User: The target is an Arm DNA-binding domain-containing protein from Prevotella.

Target sequence: MEKEKMKVLLYLKKSDLDKSGKAPIMGRITIGRSIAQFSCKLSCNPDLWNPRESRMDGKSREAVEINGRLENLLLSIQSAYQSLIAKGCLFDATEVKEQFQGSVQARCM

Starting minibinder: NARRLARRFRRAFYRYFYKTGDFQGFLTFMITLFDEYGFIDESNDVVDFLEKAKGMSRRRLRRALRRFYRRYRRRFLRALRRRARNQ

Here is the predicted structure of the unmutated complex.
């Protein structure tokens, strides 16, 4: 019996443009009534962001690199979610965020 | 259709606000709805409100939520009408 499924949204924080006009890519994890937000530590030109597909449009070197990193991030989030399910403990969106950020931050440093 | 969606939005507010009293459920409804339609700035504002609401008394939250609902329903419907005009 499944209770609540995890949803992940990647989006641009368009209120925080840098000098080149790029916006930070952010993430939102939703599990039932719990929500957690985080930075993907990447930026994208808003004109090239596809919010429906959660990726940068085009086949430029930048788009390929950003989309690859976003795909790896989404896999890390799913891995953290499955690890918490396997432990059988109660958890929410904040705990998924903390789990993958520990792994992701250590690797990205 | 903006009119149909406006009625659904108002009906959801009255259900959560008056019938069940589930204010967090309504805020999650708003977040999900705004994310679905790509109104991310608005959904982020709802997330911010949800965090602030955790520190409010129920009386203060009830007043603030009603005000927030009216403001953001108006923004949502304006955005939908603009989108329909451009199609």
């Amino acid at each position: 019996m499944e209770k609540e499924k995890m949803k992940v949204l990647l989006y641009l924080k368009k209120s925080d443009l840098d000098k080149s006009g790029k916006a930070p890519i952010m993430g939102r994890i939703t599990i039932g009534r719990s929500i957690a937000q985080f930075s993907c530590k990447l930026s994208c030109n808003p004109d090239l962001w596809n919010p429906r597909e959660s990726r940068m449009d085009g086949k430029s070197r930048e788009a390929v690199e950003i989309n690859g990193r976003l795909e790896n991030l989404l896999l890390s989030i799913q891995s953290a979610y499955q690890s918490l399910i396997a432990k059988g403990c109660l958890f929410d969106a904040t705990e998924v965020k903390e789990q993958f950020q520990g792994s992701v931050q250590a690797r990205c440093m | 259709n903006a009119r149909r969606l406006a009625r659904r939005f108002r009906r959801a507010f009255y259900r959560y606000f008056y019938k069940t009293g589930d204010f967090q459920g309504f805020l999650t409804f708003m977040i999900t709805l705004f994310d679905e339609y790509g109104f991310i700035d608005e959904s982020n504002d709802v997330v911010d409100f949800l965090e602030k609401a955790k520190g409010m008394s129920r009386r203060r939250l009830r007043r603030a939520l009603r005000r927030f609902y009216r403001r953001y329903r108006r923004r949502f419907l304006r955005a939908l009408r603009r989108r329909a005009r451009n199609q």

Expert: Every structure and binding outcome here is a model's prediction, not a measurement.

User: Does mutating the binder with Asp35→Asn, Ser43→Asp, Asn44→Lys and Val47→Ala damage the interface?

Expert: Yes, predicted binding suffers greatly, and no reliable pose emerges. All four originally meet target Arg28: Asp35 by a salt bridge, Ser43 and Asn44 by hydrogen bonds, Val47 by packing. Disturbing that cluster probably explains the loss.

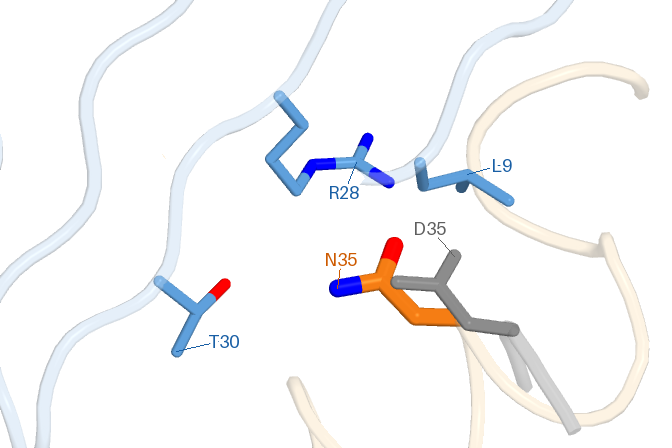
Asp35→Asn overlaid on the starting pose near target Leu9, Arg28 and Thr30, with old side chains gray, new orange and target residues blue. Dashes in these pictures mark polar contacts in a single prediction; a bond that most other predictions lack is treated as absent in the text.

User: How would binding shift with Asp22→Glu, Gln24→Leu, Asp35→Lys and Ile40→Leu?

Expert: It would likely weaken sharply. Leucine cannot make Gln24's hydrogen bond to the backbone of target Arg33, and Lys35 may repel target Arg28, though neither effect is isolated.

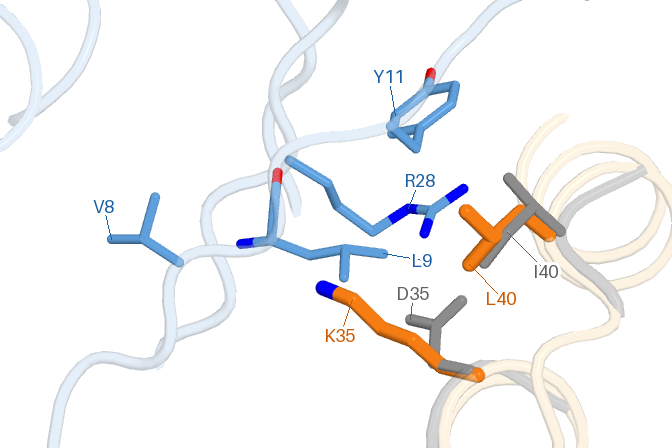
Asp35→Lys and Ile40→Leu overlaid on the starting pose near target Leu9, Tyr11 and Arg28.

User: Choose one label for Ile40→Lys: beneficial, detrimental or neutral.

Expert: Strongly detrimental, by prediction. Ile40, in helix 3, only grazes target Leu9 and Tyr11, yet replacing it leaves no dependable pose. A positive charge probably suits this hydrophobic patch poorly.

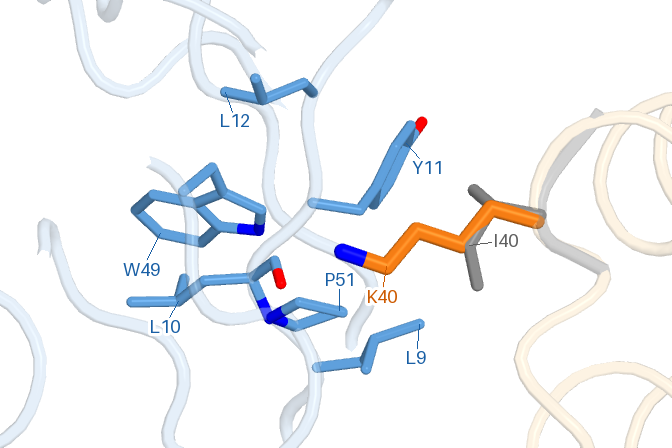
Ile40→Lys overlaid on the starting pose near target Leu9, Tyr11 and Trp49.

User: Would you keep or drop Ile31→Gly, Thr32→Pro, Ile40→Tyr and Ser43→Glu?

Expert: Drop them; modelled binding falls steeply. Glycine removes the side chain that rests against target Ile35, and both glycine and proline may destabilize the binder's helix 2.

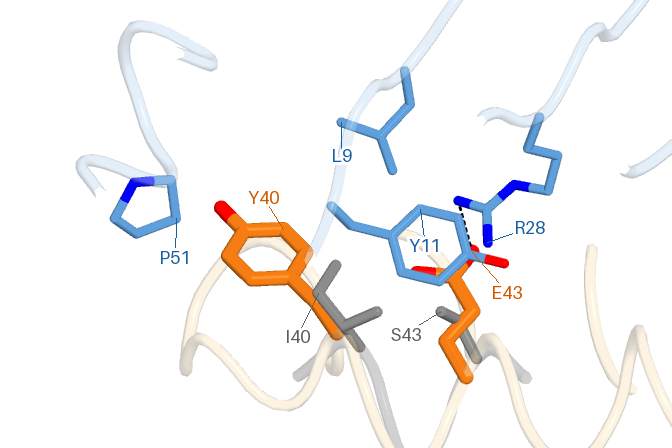
Ser43→Glu and Ile40→Tyr with target Leu9, Tyr11, Arg28 and Pro51.

User: Do Asp22→Met, Gly25→Ala, Asn44→Asp and Leu50→Met harm the interface?

Expert: No, binding likely holds, and the starting design remains the current lead. Asp22's salt bridge to target Arg33 disappears, as do the contacts of positions 44 and 47 with target Arg28. Perhaps compensating, Asp44 hydrogen-bonds to target Tyr11, and both it and binder Asp48 pair with target Lys13.

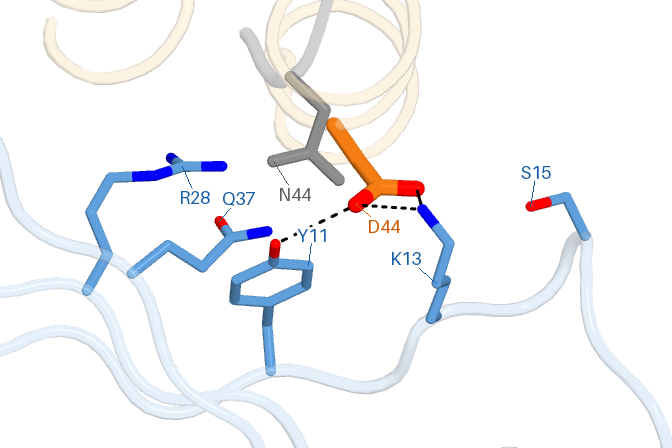
Asn44→Asp with target Tyr11, Lys13 and Arg28.

User: What would Asn44→Trp do to binding?

Expert: It would likely weaken it severely. Asn44 lies against target Tyr11 and hydrogen-bonds to target Arg28. Since the similarly sized aspartate is tolerated in the previous step, tryptophan is probably too bulky.

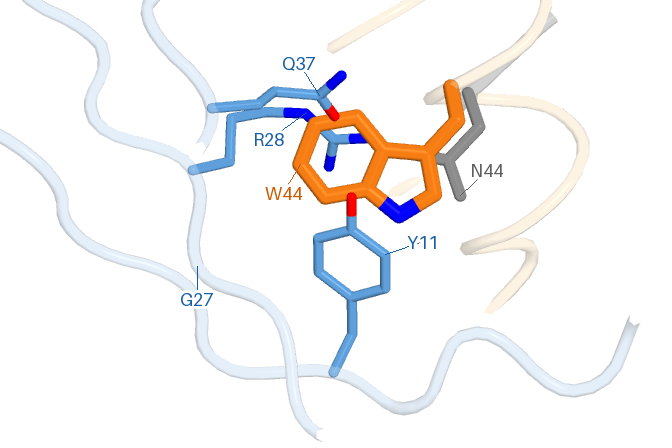
Asn44→Trp overlaid on the starting pose near target Tyr11, Arg28 and Gln37.

User: Are Asp22→Glu, Ile31→Glu, Ser43→Lys and Asn44→Asp together beneficial, detrimental or neutral?

Expert: Highly detrimental in the prediction. Glu31 would put a charge against hydrophobic target Ile35, and Lys43 a like charge beside target Arg28. Either could explain why the complex no longer models reliably.

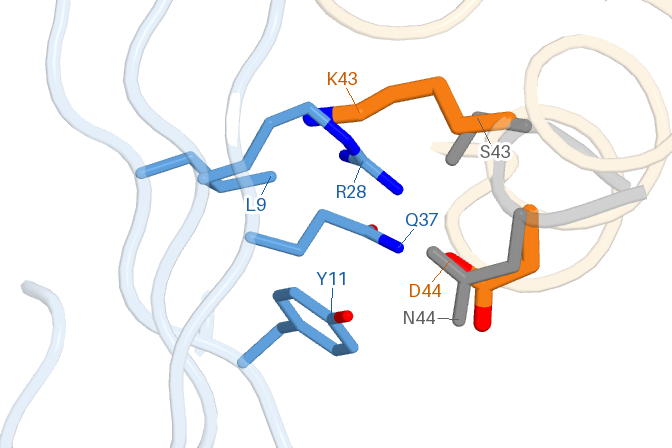
Asn44→Asp and Ser43→Lys overlaid on the starting pose near target Tyr11 and Arg28.

User: Would you keep or drop Gly38→Val?

Expert: Keep it; predicted binding improves, making this the current lead. Gly38, in the loop between helices 2 and 3, has no lasting contact. Valine reaches target Pro51 and Arg52, and that extra packing probably supplies the gain.

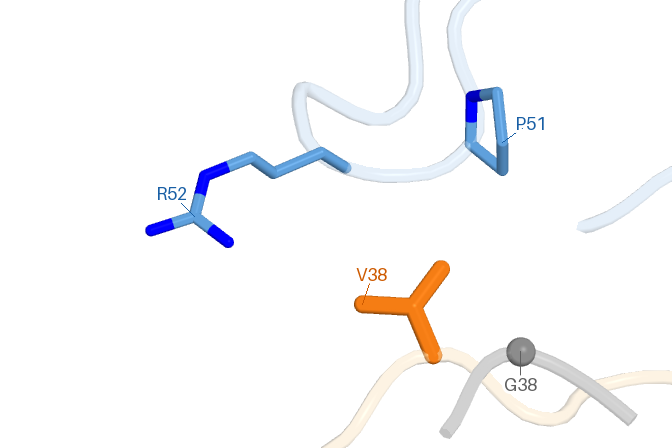
Gly38→Val with target Pro51 and Arg52.

User: Would Thr32→Ile, Val38→Ile, Ile40→Thr and Ser43→Arg damage the interface?

Expert: Yes, binding likely suffers badly. In the current lead, Ile40 nestles against target Leu9 and Tyr11, and threonine offers less hydrophobic surface. Arg43 may also repel target Arg28, which serine hydrogen-bonds to.

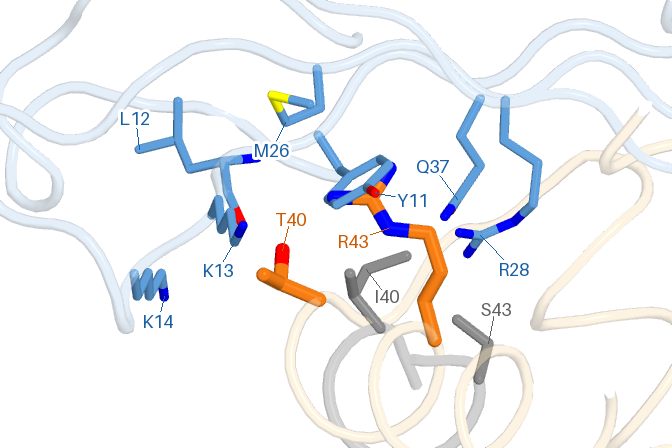
Ser43→Arg and Ile40→Thr overlaid on the lead's pose near target Tyr11, Met26 and Arg28.

User: How would binding respond to Gln24→Tyr, Thr28→Tyr, Thr32→Asp and Leu77→Arg?

Expert: It would probably not shift, so the current lead stays. Tyr28 keeps threonine's contacts with target Arg33 and also reaches target Ile35, while Asp32 forms a salt bridge with target Lys7. Possibly offsetting this, position 24 loses its hydrogen bond and Ile31 leaves target Arg28.

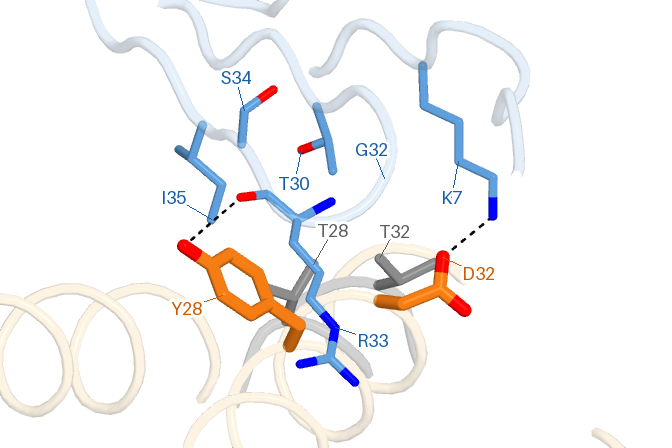
Thr28→Tyr and Thr32→Asp with target Lys7, Arg33 and Ile35.

User: Which label fits Thr28→Asp, Ile31→Trp, Asp35→Tyr and Leu50→Tyr: beneficial, detrimental or neutral?

Expert: Detrimental, with a large predicted loss. Tyr35 cannot form aspartate's salt bridge with target Arg28, and the new aromatic rings may crowd the area around target Ile35. Without a trustworthy pose, the cause stays uncertain.

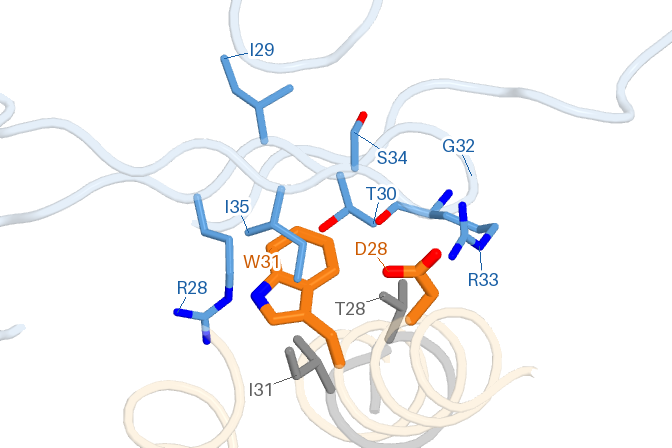
Thr28→Asp and Ile31→Trp overlaid on the lead's pose near target Arg28, Arg33 and Ile35.

User: Would you keep or drop Phe23→Asp, Thr28→Tyr, Glu36→Asp and Tyr72→Ile?

Expert: Keep them; predicted binding improves greatly, and all four enter the current lead. Tyr28 retains the hydrogen bond to the backbone of target Arg33 and spreads across target Arg33, Ser34 and Ile35. Asp36 gains a salt bridge to target Lys7 that the longer glutamate lacks. These additions may outweigh losing Gln24's hydrogen bond and Ile31's contact with target Arg28. Positions 23 and 72 make no sustained target contact. No mutation earns sole credit, particularly as Tyr28 also appears in a neutral step.

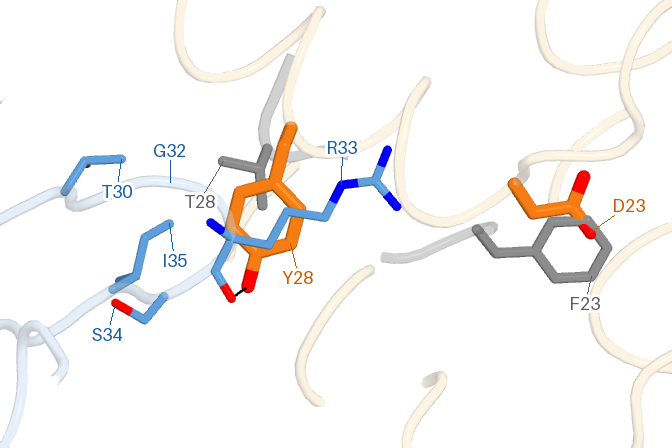
Thr28→Tyr and Phe23→Asp with target Arg33, Ser34 and Ile35.

User: Do Asp22→Arg, Tyr28→Asp, Asp35→Glu and Ser43→Gly hurt the interface?

Expert: Yes, modelled binding drops heavily. Arg22 would face target Arg33 with a like charge, Asp28 lacks the ring's packing surface, and Gly43 has no hydroxyl for target Arg28. Glu35 preserves its charge, but its own effect is unknown.

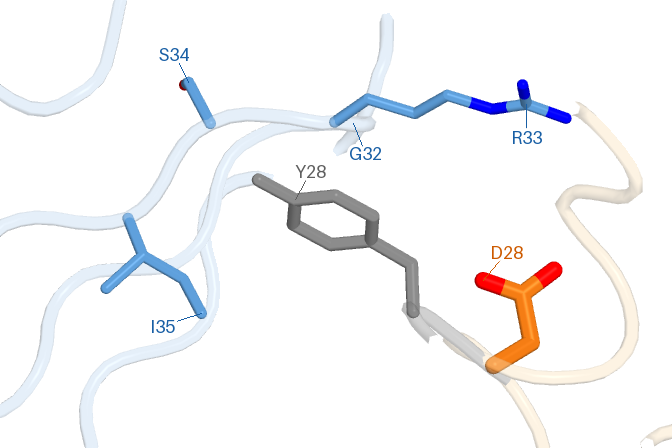
Tyr28→Asp overlaid on the lead's pose near target Arg33, Ser34 and Ile35.

User: How would Arg15→Tyr affect binding?

Expert: It would probably change little, so the current lead stands. Neither side chain at this helix 1 position engages the target.

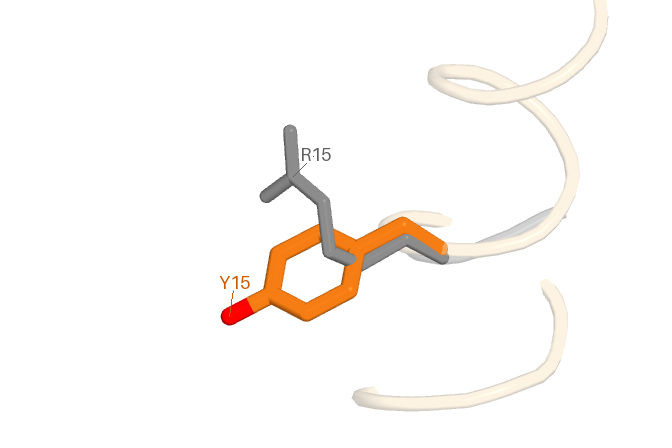
Arg15→Tyr, with no target residue close enough to draw.

User: Are Tyr28→Leu, Ile31→Gly, Asp35→Pro and Arg83→Leu beneficial, detrimental or neutral?

Expert: Very detrimental, the prediction says. Leu83 removes a positive charge near target Arg52, but any relief is probably swamped in helix 2. There, the mutations strip packing from target Ile35, remove the salt bridge to target Arg28 and may bend the helix.

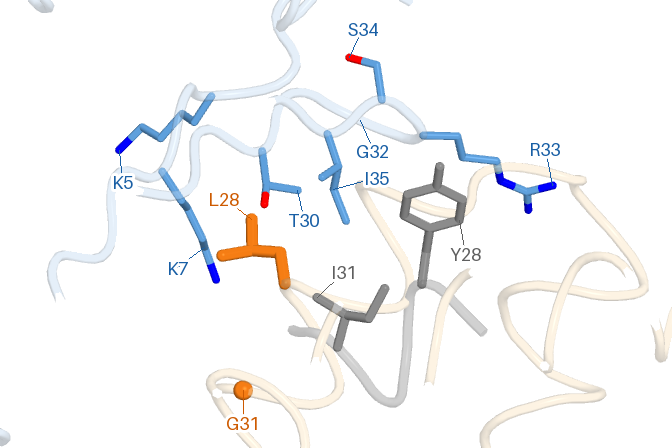
Tyr28→Leu and Ile31→Gly overlaid on the lead's pose near target Thr30, Arg33 and Ile35.

User: Would you keep or drop Leu50→Glu?

Expert: Drop it; predicted binding weakens. Leu50 only brushes target Ile35, and glutamate loses that touch. Methionine loses it too in a neutral step, so the contacts explain little; the charge may be the problem.

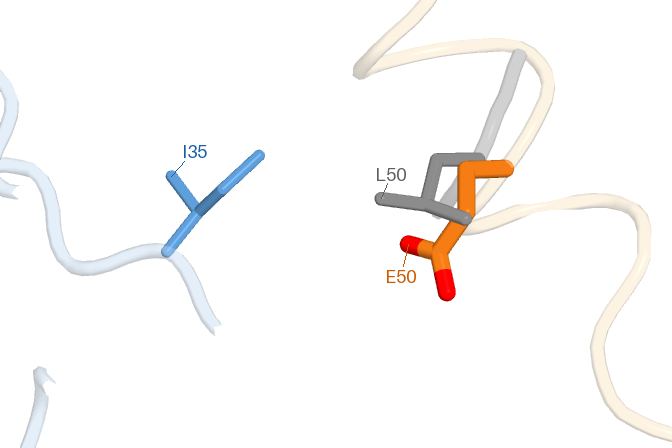
Leu50→Glu with target Ile35.

User: Does Asp36→Lys damage the interface?

Expert: Yes, binding likely suffers, so Asp36 stays. Lysine loses the salt bridge to target Lys7 and makes no replacement contact, suggesting that this charge pairing contributes.

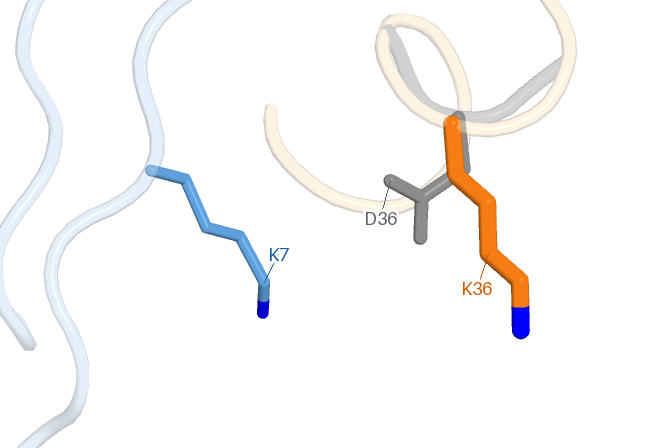
Asp36→Lys with target Lys7.

User: Which design is best overall, and what does this target want?

Expert: The current lead carries Phe23→Asp, Thr28→Tyr, Glu36→Asp, Gly38→Val and Tyr72→Ile, and is predicted to bind far better than the start.

Final sequence: NARRLARRFRRAFYRYFYKTGDDQGFLYFMITLFDDYVFIDESNDVVDFLEKAKGMSRRRLRRALRRFYRRIRRRFLRALRRRARNQ

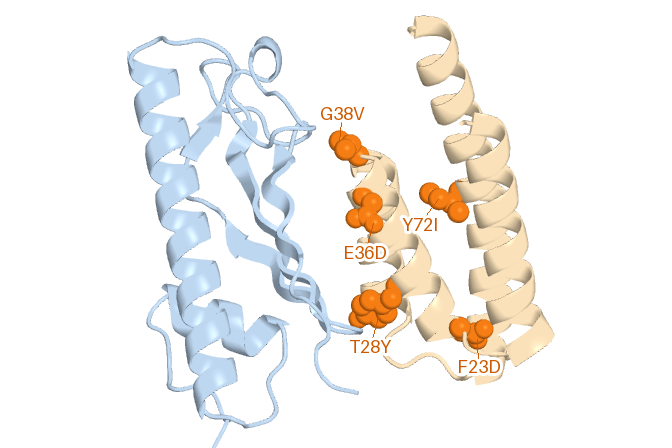
The final complex, with the target pale blue, the binder pale orange and side chains that differ from the start as orange spheres.

The predictions favor acidic side chains facing the target's basic ones: binder Asp35 for target Arg28, and binder Asp36 for target Lys7. Binder Asp22 pairs with target Arg33 but appears replaceable. Small polar residues suit binder positions 43 and 44, which hydrogen-bond to target Arg28.

They also favor close packing: binder Tyr28 across target Arg33 to Ile35, binder Ile31 on target Ile35, binder Val38 on target Pro51, and binder Ile40 on target Leu9 and Tyr11.

Single mutations argue against lysine at binder positions 36 and 40, tryptophan at 44 and glutamate at 50. Combined mutations suggest, less firmly, leaving Ile31, Asp35 and Ser43 alone and keeping glycine and proline out of helix 2.